Designing a nanobody against the chemotaxis protein CheX

The target was CheX, a chemotaxis protein from an unclassified Ammoniphilus, and the sequence used may be just one domain of it. The binding site was a largely hydrophobic patch of helices and adjoining loops, with a few polar side chains.

Target sequence: MDEKIAPIIEGTLESISTIIPLPVSFQSPTWFKAPVHQKELGVLVSLTGDLHIRFILDGKMDTLCKLGESMFGMQLDNQMLESFAGELGNMIVGNLSTYLAGRGYVIDITPPTVMVGETKLYGFDQAVSIPFEMETIGQLNMVIIIDKD

The starting binder, a 125-residue nanobody: QVQLVESGGGSVQAGGSLRLSCVASGDTFIMYIAGWFRQAPGKEREGVAALFVGTGATYYADSVKGRFTVSLDNAKNTVYLQMNSLKPEDTALYYCAALRLRLSPGEPPRVQKYWGQGTQVTVSA

Backbone model:
């Protein structure tokens, strides 16, 4: 289990750097226990198959709005922001799944689930938090939950 | 190189319809977001419609909701904008844009926004 987490973390960092067309600074990954406590907006995307991993992209609505406007050049209303967040999660995890498929894993990606408002997510023992900062945009957090089985 | 080429612009009377097409060319890419922007004389370019490819969600500026429809034909790498019930205020140069993962041999993959050259739409009273 622990040996498999390192390539997942590394692949996640590479995927974020590939998908986000701005300089990204990562904080050190840290472990934490349930629950995941999301304040504003989060996106759950999962990998299934050879790996069972849940990814939660968590951040403030203002940060995601600025990022979406930077990436696509369109002002986002709340409904567009929710769809953009889902697509961003899909882009990051989708790109990671391609990286993992190149390493021999047979995996599928689930559709994104967008969580709006204050939310607590349970149903895991430990998760990894990877906060990242984007110049002039703000900070987002990627949470990685590796499901046992 | 990736190119976006718009077509389907022209002149039409108010209440008419036009269908814009945007053919994406270039090999080896993944499209994430596709959309249409427009620029009227003396105004800033504004977003008109967007399609989020992974989720299938579509979004429209308030000024065009219910009249315009954006769609994508993956087999033809073509983004469409169906414009119905056109008004003189829709007169503008219309641009196709796409946010894509560029996959070039020997270069790191990167997400990049691509623009077309534009196609003119003119709506007379």
């Amino acid at each position: 289990m622990d040996e498999k987490i390192a390539p997942i973390i590394e692949g996640t960092l590479e995927s974020i750097s590939t998908i986000i067309p701005l300089p990204v600074s990562f904080q050190s990954p840290t472990w934490f226990k349930a629950p995941v406590h999301q304040k504003e907006l989060g996106v759950l995307v999962s990998l299934t198959g050879d790996l069972h991993i849940r990814f939660i992209l968590d951040g403030k609505m203002d940060t995601l709005c600025k990022l979406g406007e930077s990436m696509f050049g369109m002002q986002l209303d709340n409904q567009m922001l929710e769809s953009f967040a889902g697509e961003l999660g899909n882009m990051i995890v989708g790109n990671l799944s391609t990286y993992l498929a190149g390493r021999g894993y047979v995996i599928d990606i689930t559709p994104p689930t967008v969580m709006v408002g204050e939310t607590k997510l349970y149903g895991f023992d430990q998760a990894v938090s990877i906060p990242f900062e984007m110049e002039t945009i703000g900070q987002l957090n990627m949470v990685i939950i590796i499901d046992k089985d | 190189q990736v190119q976006l080429v718009e077509s389907g612009g022209g002149s039409v009377q108010a209440g008419g319809s036009l269908r814009l097409s945007c053919v994406a060319s270039g090999d080896t890419f993944i499209m994430y977001i596709a959309g249409w922007f427009r620029q009227a004389p003396g105004k800033e370019r504004e977003g008109v419609a967007a399609l989020f490819v992974g989720t299938g969600a579509t979004y429209y500026a308030d000024s065009v909701k219910g009249r315009f429809t954006v769609s994508l034909d993956n087999a033809k790498n073509t983004v469409y904008l169906q414009m119905n019930s056109l008004k003189p205020e829709d007169t503008a140069l219309y641009y196709c844009a796409a946010l894509r993962l560029r996959l070039s041999p020997g270069e790191p993959p990167r997400v990049q926004k691509y623009w077309g050259q534009g196609t003119q739409v003119t709506v007379s009273a």

Residues are numbered sequentially along each chain, not by an antibody scheme. On the target, the site took in Thr18, Ile19 and Pro21, the stretch from Met71 to Met74, and the helical residues Met80, Phe84, Glu87 and Met91. All three CDRs and framework Phe37 of the starting nanobody met this surface. The structures and binding effects described here, however believable, were computed and not measured. Each variant carried one mutation and was compared with the template, meaning the best design up to that point.

The first variant, Arg110Leu in CDR3, scored below the starting design and was set aside. Arginine and leucine alike only grazed the target's Thr18, but the neighbouring binder residue Val111 lost its backbone hydrogen bond to Thr18, and binder Tyr32 came off the target's Ile19. Binder Leu99 picked up the target's Met91. The cost probably came from disturbing how the loop sat.

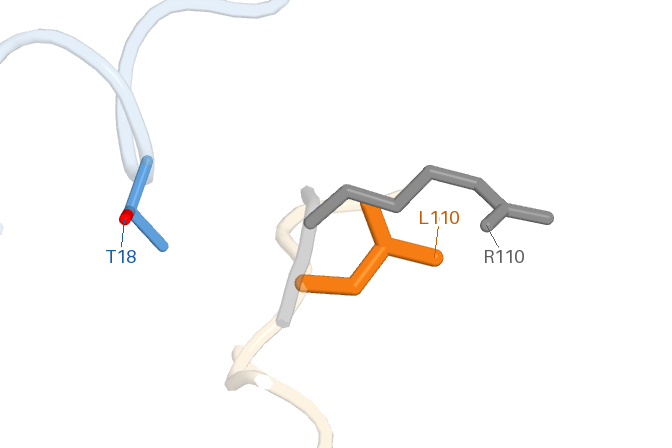
Arg110Leu beside the target's Thr18, with the old side chain in gray, the new one in orange and target residues in blue. Each close-up shows one of several predicted models, with close polar atoms joined by dashes; the description keeps to bonds found in a majority of the models.

With Pro109Glu, one position earlier in CDR3, predicted affinity rose, and this variant became the template. Like the proline, the glutamate merely brushed the target's Thr18. The gains were nearby: binder Leu101 now packed against Thr18, and binder Arg110 hydrogen-bonded to the backbone of the target's Leu22. Replacing the rigid proline with a flexible, polar residue may have let the loop settle closer.

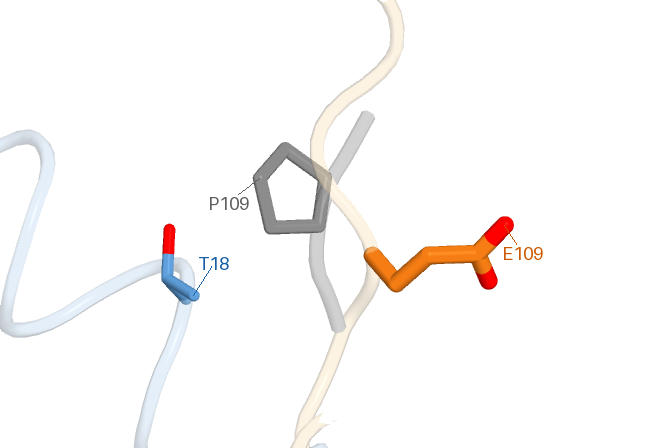
Pro109Glu, shown with the target's Thr18.

Glu109Ile scored far below the new template, so the glutamate stayed. The variant could not be placed on the target with any confidence, leaving no contacts to compare. Since the glutamate had hardly touched the target, an effect on the shape of CDR3 seemed more likely than a lost interaction.

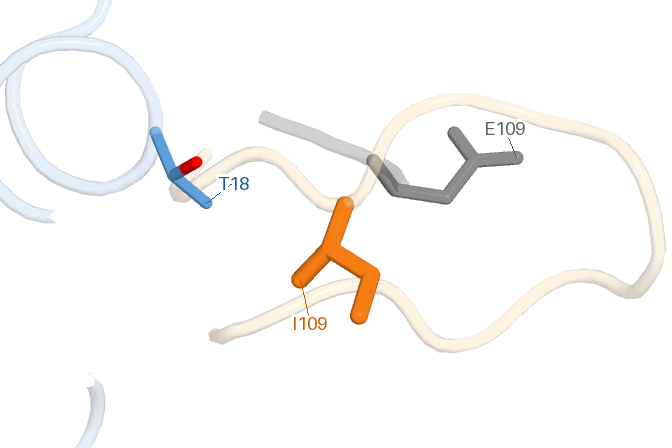
Glu109Ile, with the target's Thr18 nearby.

Computed binding went down with Thr55Arg in CDR2, which was not kept. The threonine's backbone had hydrogen-bonded to the target's Glu87. Arginine might have been expected to pair with that acid, but it lost the bond and only skimmed the target's Glu82, Ser83, Glu87 and Val114. Binder Tyr59 gained hydrogen bonds to the target's Gln79 and Ser83, while the binder's Tyr32, Leu101 and Arg110 lost contacts around the target's Thr18, Ile19 and Leu22. The long side chain apparently favoured one edge of the site at the other's expense.

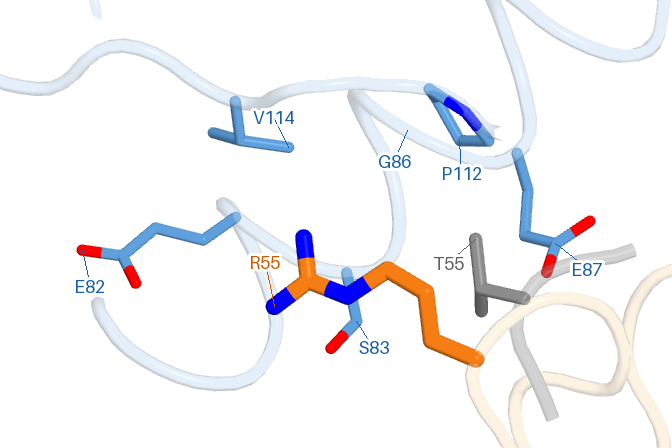
Thr55Arg among target residues including Glu82, Ser83, Glu87 and Val114.

Tyr32Trp, in CDR1, made predicted affinity fall sharply and was dropped. The tyrosine had lain against the target's Ile19 and Met91, whereas the tryptophan variant gave no reliable model of the complex. The larger indole may not have fitted there, and it also lacks tyrosine's hydroxyl.

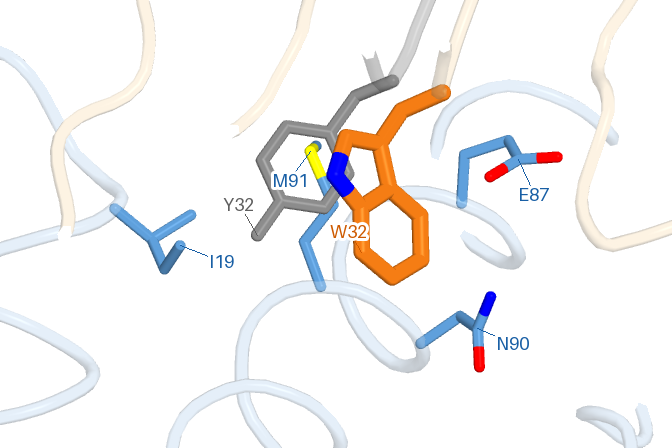
Tyr32Trp with the target's Ile19, Glu87, Asn90 and Met91.

Back in CDR3, Glu109Thr scored well below the template and was discarded. The threonine made only glancing contact with the target's Thr18 and Asn95. Both contacts that had arrived with the glutamate, from binder Leu101 and Arg110, disappeared, and binder Tyr32 traded the target's Ile19 for Glu87. Threonine and isoleucine both branch at the beta carbon, and proline restricts the backbone too, so this position may need glutamate's flexibility, its charge or both.

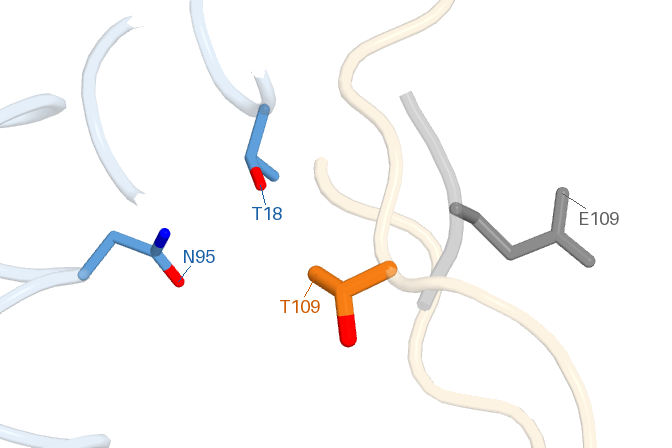
Glu109Thr near the target's Thr18 and Asn95.

For Lys113Arg, also in CDR3, computed binding went up, and the mutation joined Glu109 in the template. Both residues packed against the target's Phe72 and hydrogen-bonded to its backbone, so the contacts alone did not explain the gain. Arginine's flat guanidinium group may present its hydrogen-bond donors to that backbone more favourably.

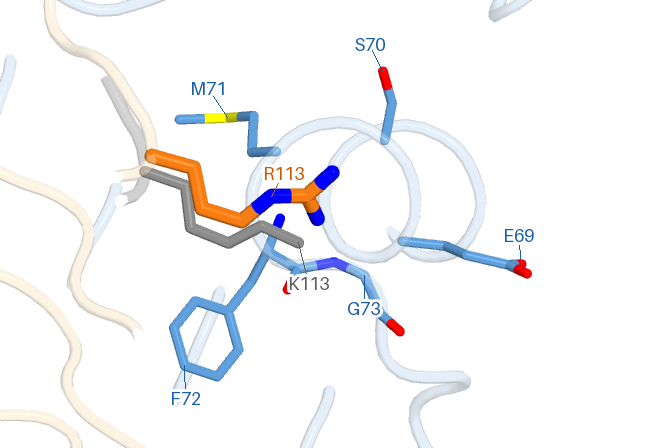
Lys113Arg beside the target's Glu69 to Gly73, a stretch that includes Phe72.

Predicted affinity fell steeply with Ile33Asn in CDR1, and the template was unchanged. Isoleucine had packed against the target's Phe72 and Phe84, but asparagine held only Phe72, and the nanobody shifted. Binder Phe37 and Ala50 left the target's Met74, and binder Phe52 left Met80. New hydrogen bonds, from binder Gly47 to the target's Gly73 and from binder Thr55 to Glu87, did not compensate. A polar amide was presumably a poor partner for two aromatic rings.

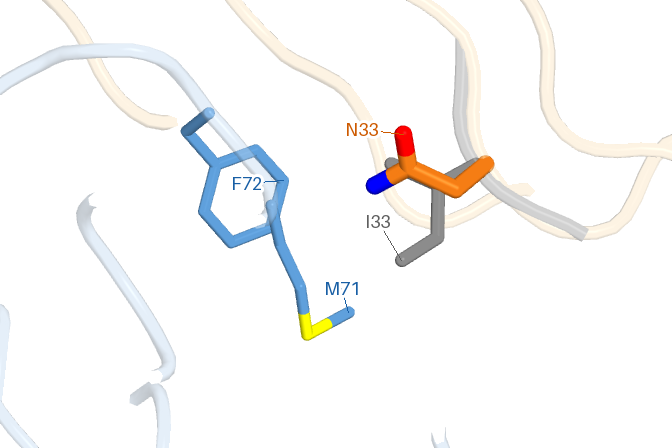
Ile33Asn with the target's Met71 and Phe72, the old binder overlaid on the new pose.

Ile33Lys likewise scored far below the template and was rejected. No trustworthy binding arrangement emerged for it. Putting a charge against the target's phenylalanines would be costly, and together the two substitutions suggested that this position needed a nonpolar side chain.

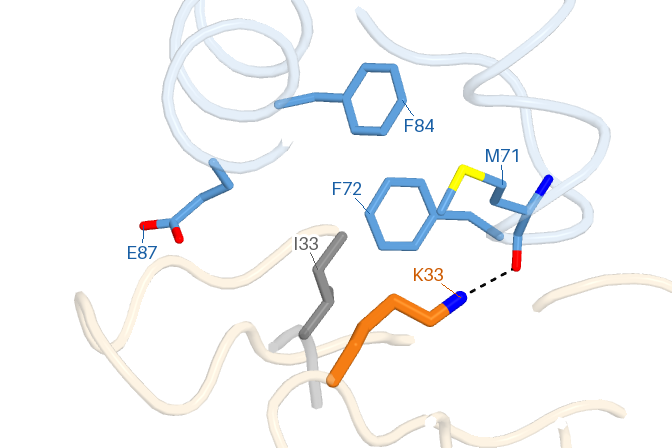
Ile33Lys with the target's Met71, Phe72, Phe84 and Glu87.

Leu99Arg, in CDR3, lowered computed binding, so leucine was retained. It had rested on the target's Met71, while the arginine lay against Pro21 instead and the nanobody moved. Binder Phe52 gained the target's Phe72 and Met91, but binder Ile33 lost Phe84, and binder Phe37 and Ala50 lost Met74. The charged group seemed unable to take over leucine's place in the hydrophobic packing.

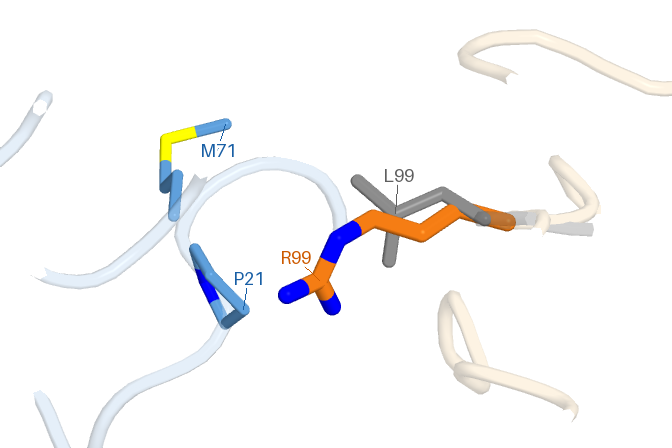
Leu99Arg with the target's Pro21 and Met71, the old binder superimposed on the new pose.

With Val111Ile in CDR3, predicted affinity fell a long way, and valine remained. Isoleucine still packed against the target's Ile19 and Met91, but the backbone-to-backbone hydrogen bond with Thr18 was gone. Binder Phe37 also lost the target's Gly73, while binder Leu101 gained Asn95. The extra carbon may have pushed the main chain out of bonding range.

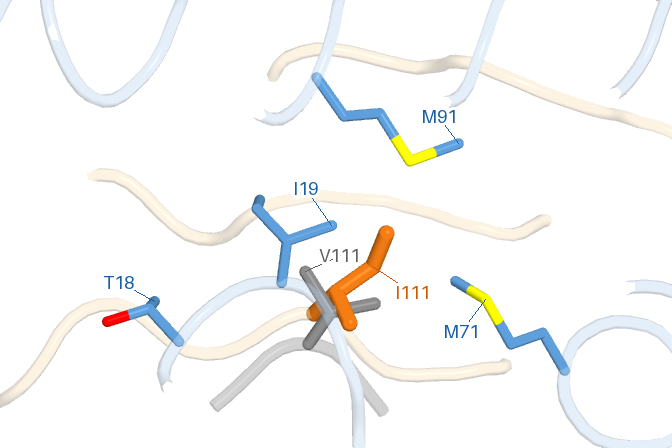
Val111Ile with the target's Thr18, Ile19, Met71 and Met91.

Arg100Ile, another CDR3 mutation, scored above the template and was carried forward with Glu109 and Arg113. Neither residue made a persistent contact with the target, so the interface offered no direct explanation. The isoleucine might have steadied the loop between the binder's Leu99 and Leu101, both of which did reach the target.

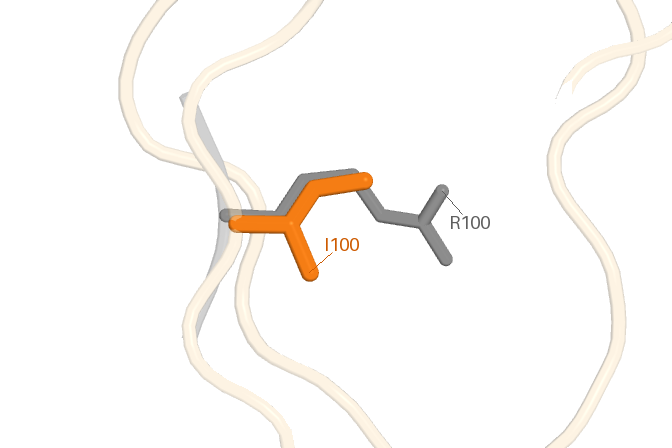
Arg100Ile, with no target residue close enough to be drawn.

Computed binding went down sharply for Arg113Tyr, which was not adopted. The tyrosine moved both its packing and its hydrogen bond from the target's Phe72 to Met71. Binder Leu99 lost Phe72 as well, and binder Phe37 and Ala50 lost Met74, although binder Gly47 bonded to the target's Gly73. A stiff ring apparently could not reproduce the reach of lysine or arginine.

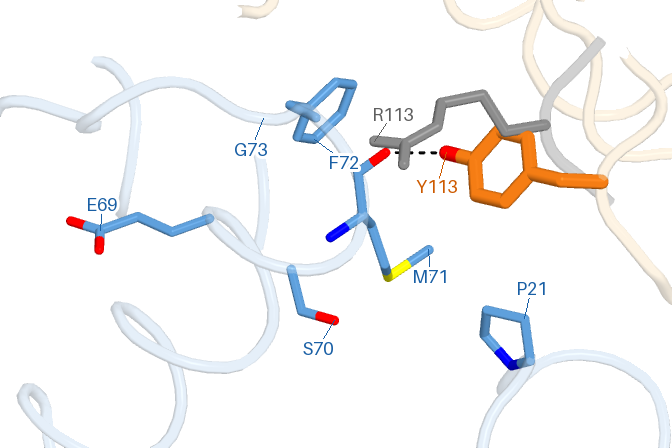
Arg113Tyr with the target's Pro21 and Glu69 to Gly73.

Val111Ala scored below the template and was also left behind. Alanine preserved the backbone bond to the target's Thr18 and the contact with Ile19, but no longer reached Met91. Binder Leu99 lost the target's Met71 and Phe72, and binder Ile33 lost Phe84, despite new contacts between binder Thr55 and Glu87. With isoleucine seemingly too large and alanine too small, valine looked closely matched to the space.

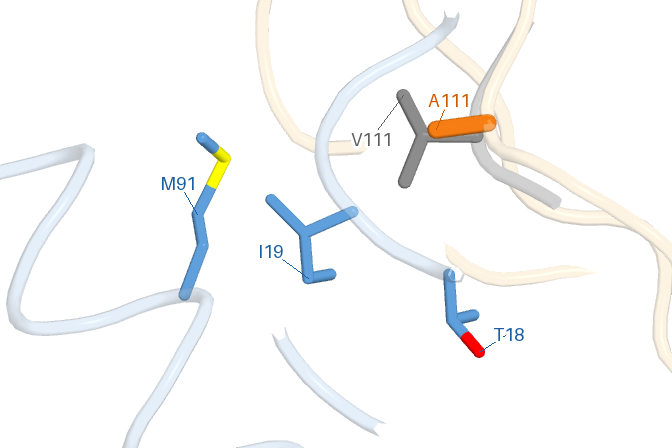
Val111Ala with the target's Thr18, Ile19 and Met91.

Arg113Ser brought a large fall in predicted affinity, and arginine was kept. Serine had no stable contact with the target, giving up both the packing and the hydrogen bond at Phe72. A new bond from binder Thr55 to the target's Glu87 did not make up for this. Serine was most likely too short to span the gap.

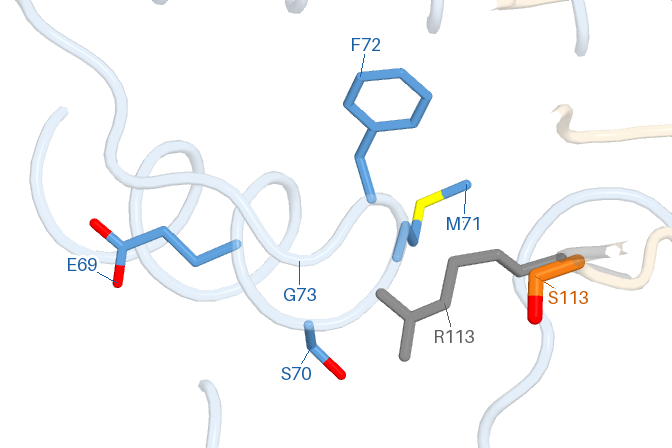
Arg113Ser beside the target's Glu69 to Gly73.

The best design overall combined Arg100Ile, Pro109Glu and Lys113Arg. It scored far above the starting nanobody, and its interface was predicted with confidence.

Final sequence: QVQLVESGGGSVQAGGSLRLSCVASGDTFIMYIAGWFRQAPGKEREGVAALFVGTGATYYADSVKGRFTVSLDNAKNTVYLQMNSLKPEDTALYYCAALILRLSPGEPERVQRYWGQGTQVTVSA

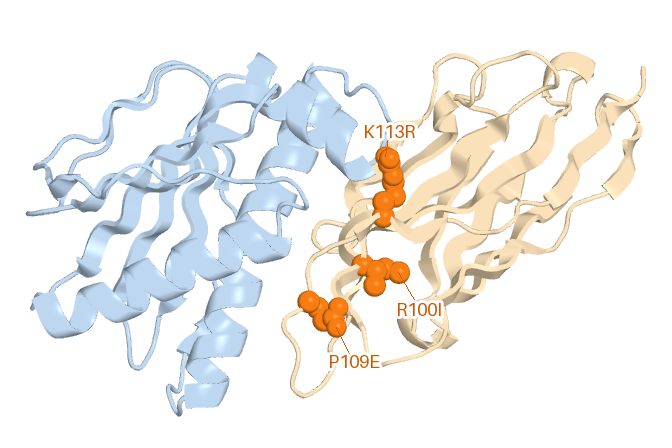
The whole final complex, with the target in pale blue, the binder in pale orange and the side chains that differ from the start as orange spheres.

For this target, the predictions favoured closely fitted hydrophobic packing, secured by hydrogen bonds to the target's backbone. On the binder, that meant nonpolar Ile33 against the target's Phe72 and Phe84, Leu99 against Met71 and Phe72, and Tyr32 and Val111 against Ile19 and Met91, with valine also bonding through its backbone to Thr18. Position 113 did best with a long, basic side chain, preferably arginine, reaching the Phe72 backbone. The binder's Phe37, Ala50, Phe52 and Tyr59 covered the surface around the target's Met74 and Met80, and Gly54 bonded to Glu87, though none of these was varied.

At positions with little direct contact, the models preferred Ile100, Glu109, Arg110 and Thr55, perhaps for their effects on the loops. They disfavoured polar or charged residues at 33, arginine at 55 or 99, tryptophan at 32, beta branching at 109, a size change at 111, and a short or aromatic residue at 113. New hydrogen bonds elsewhere did not rescue predicted binding when the central packing was lost.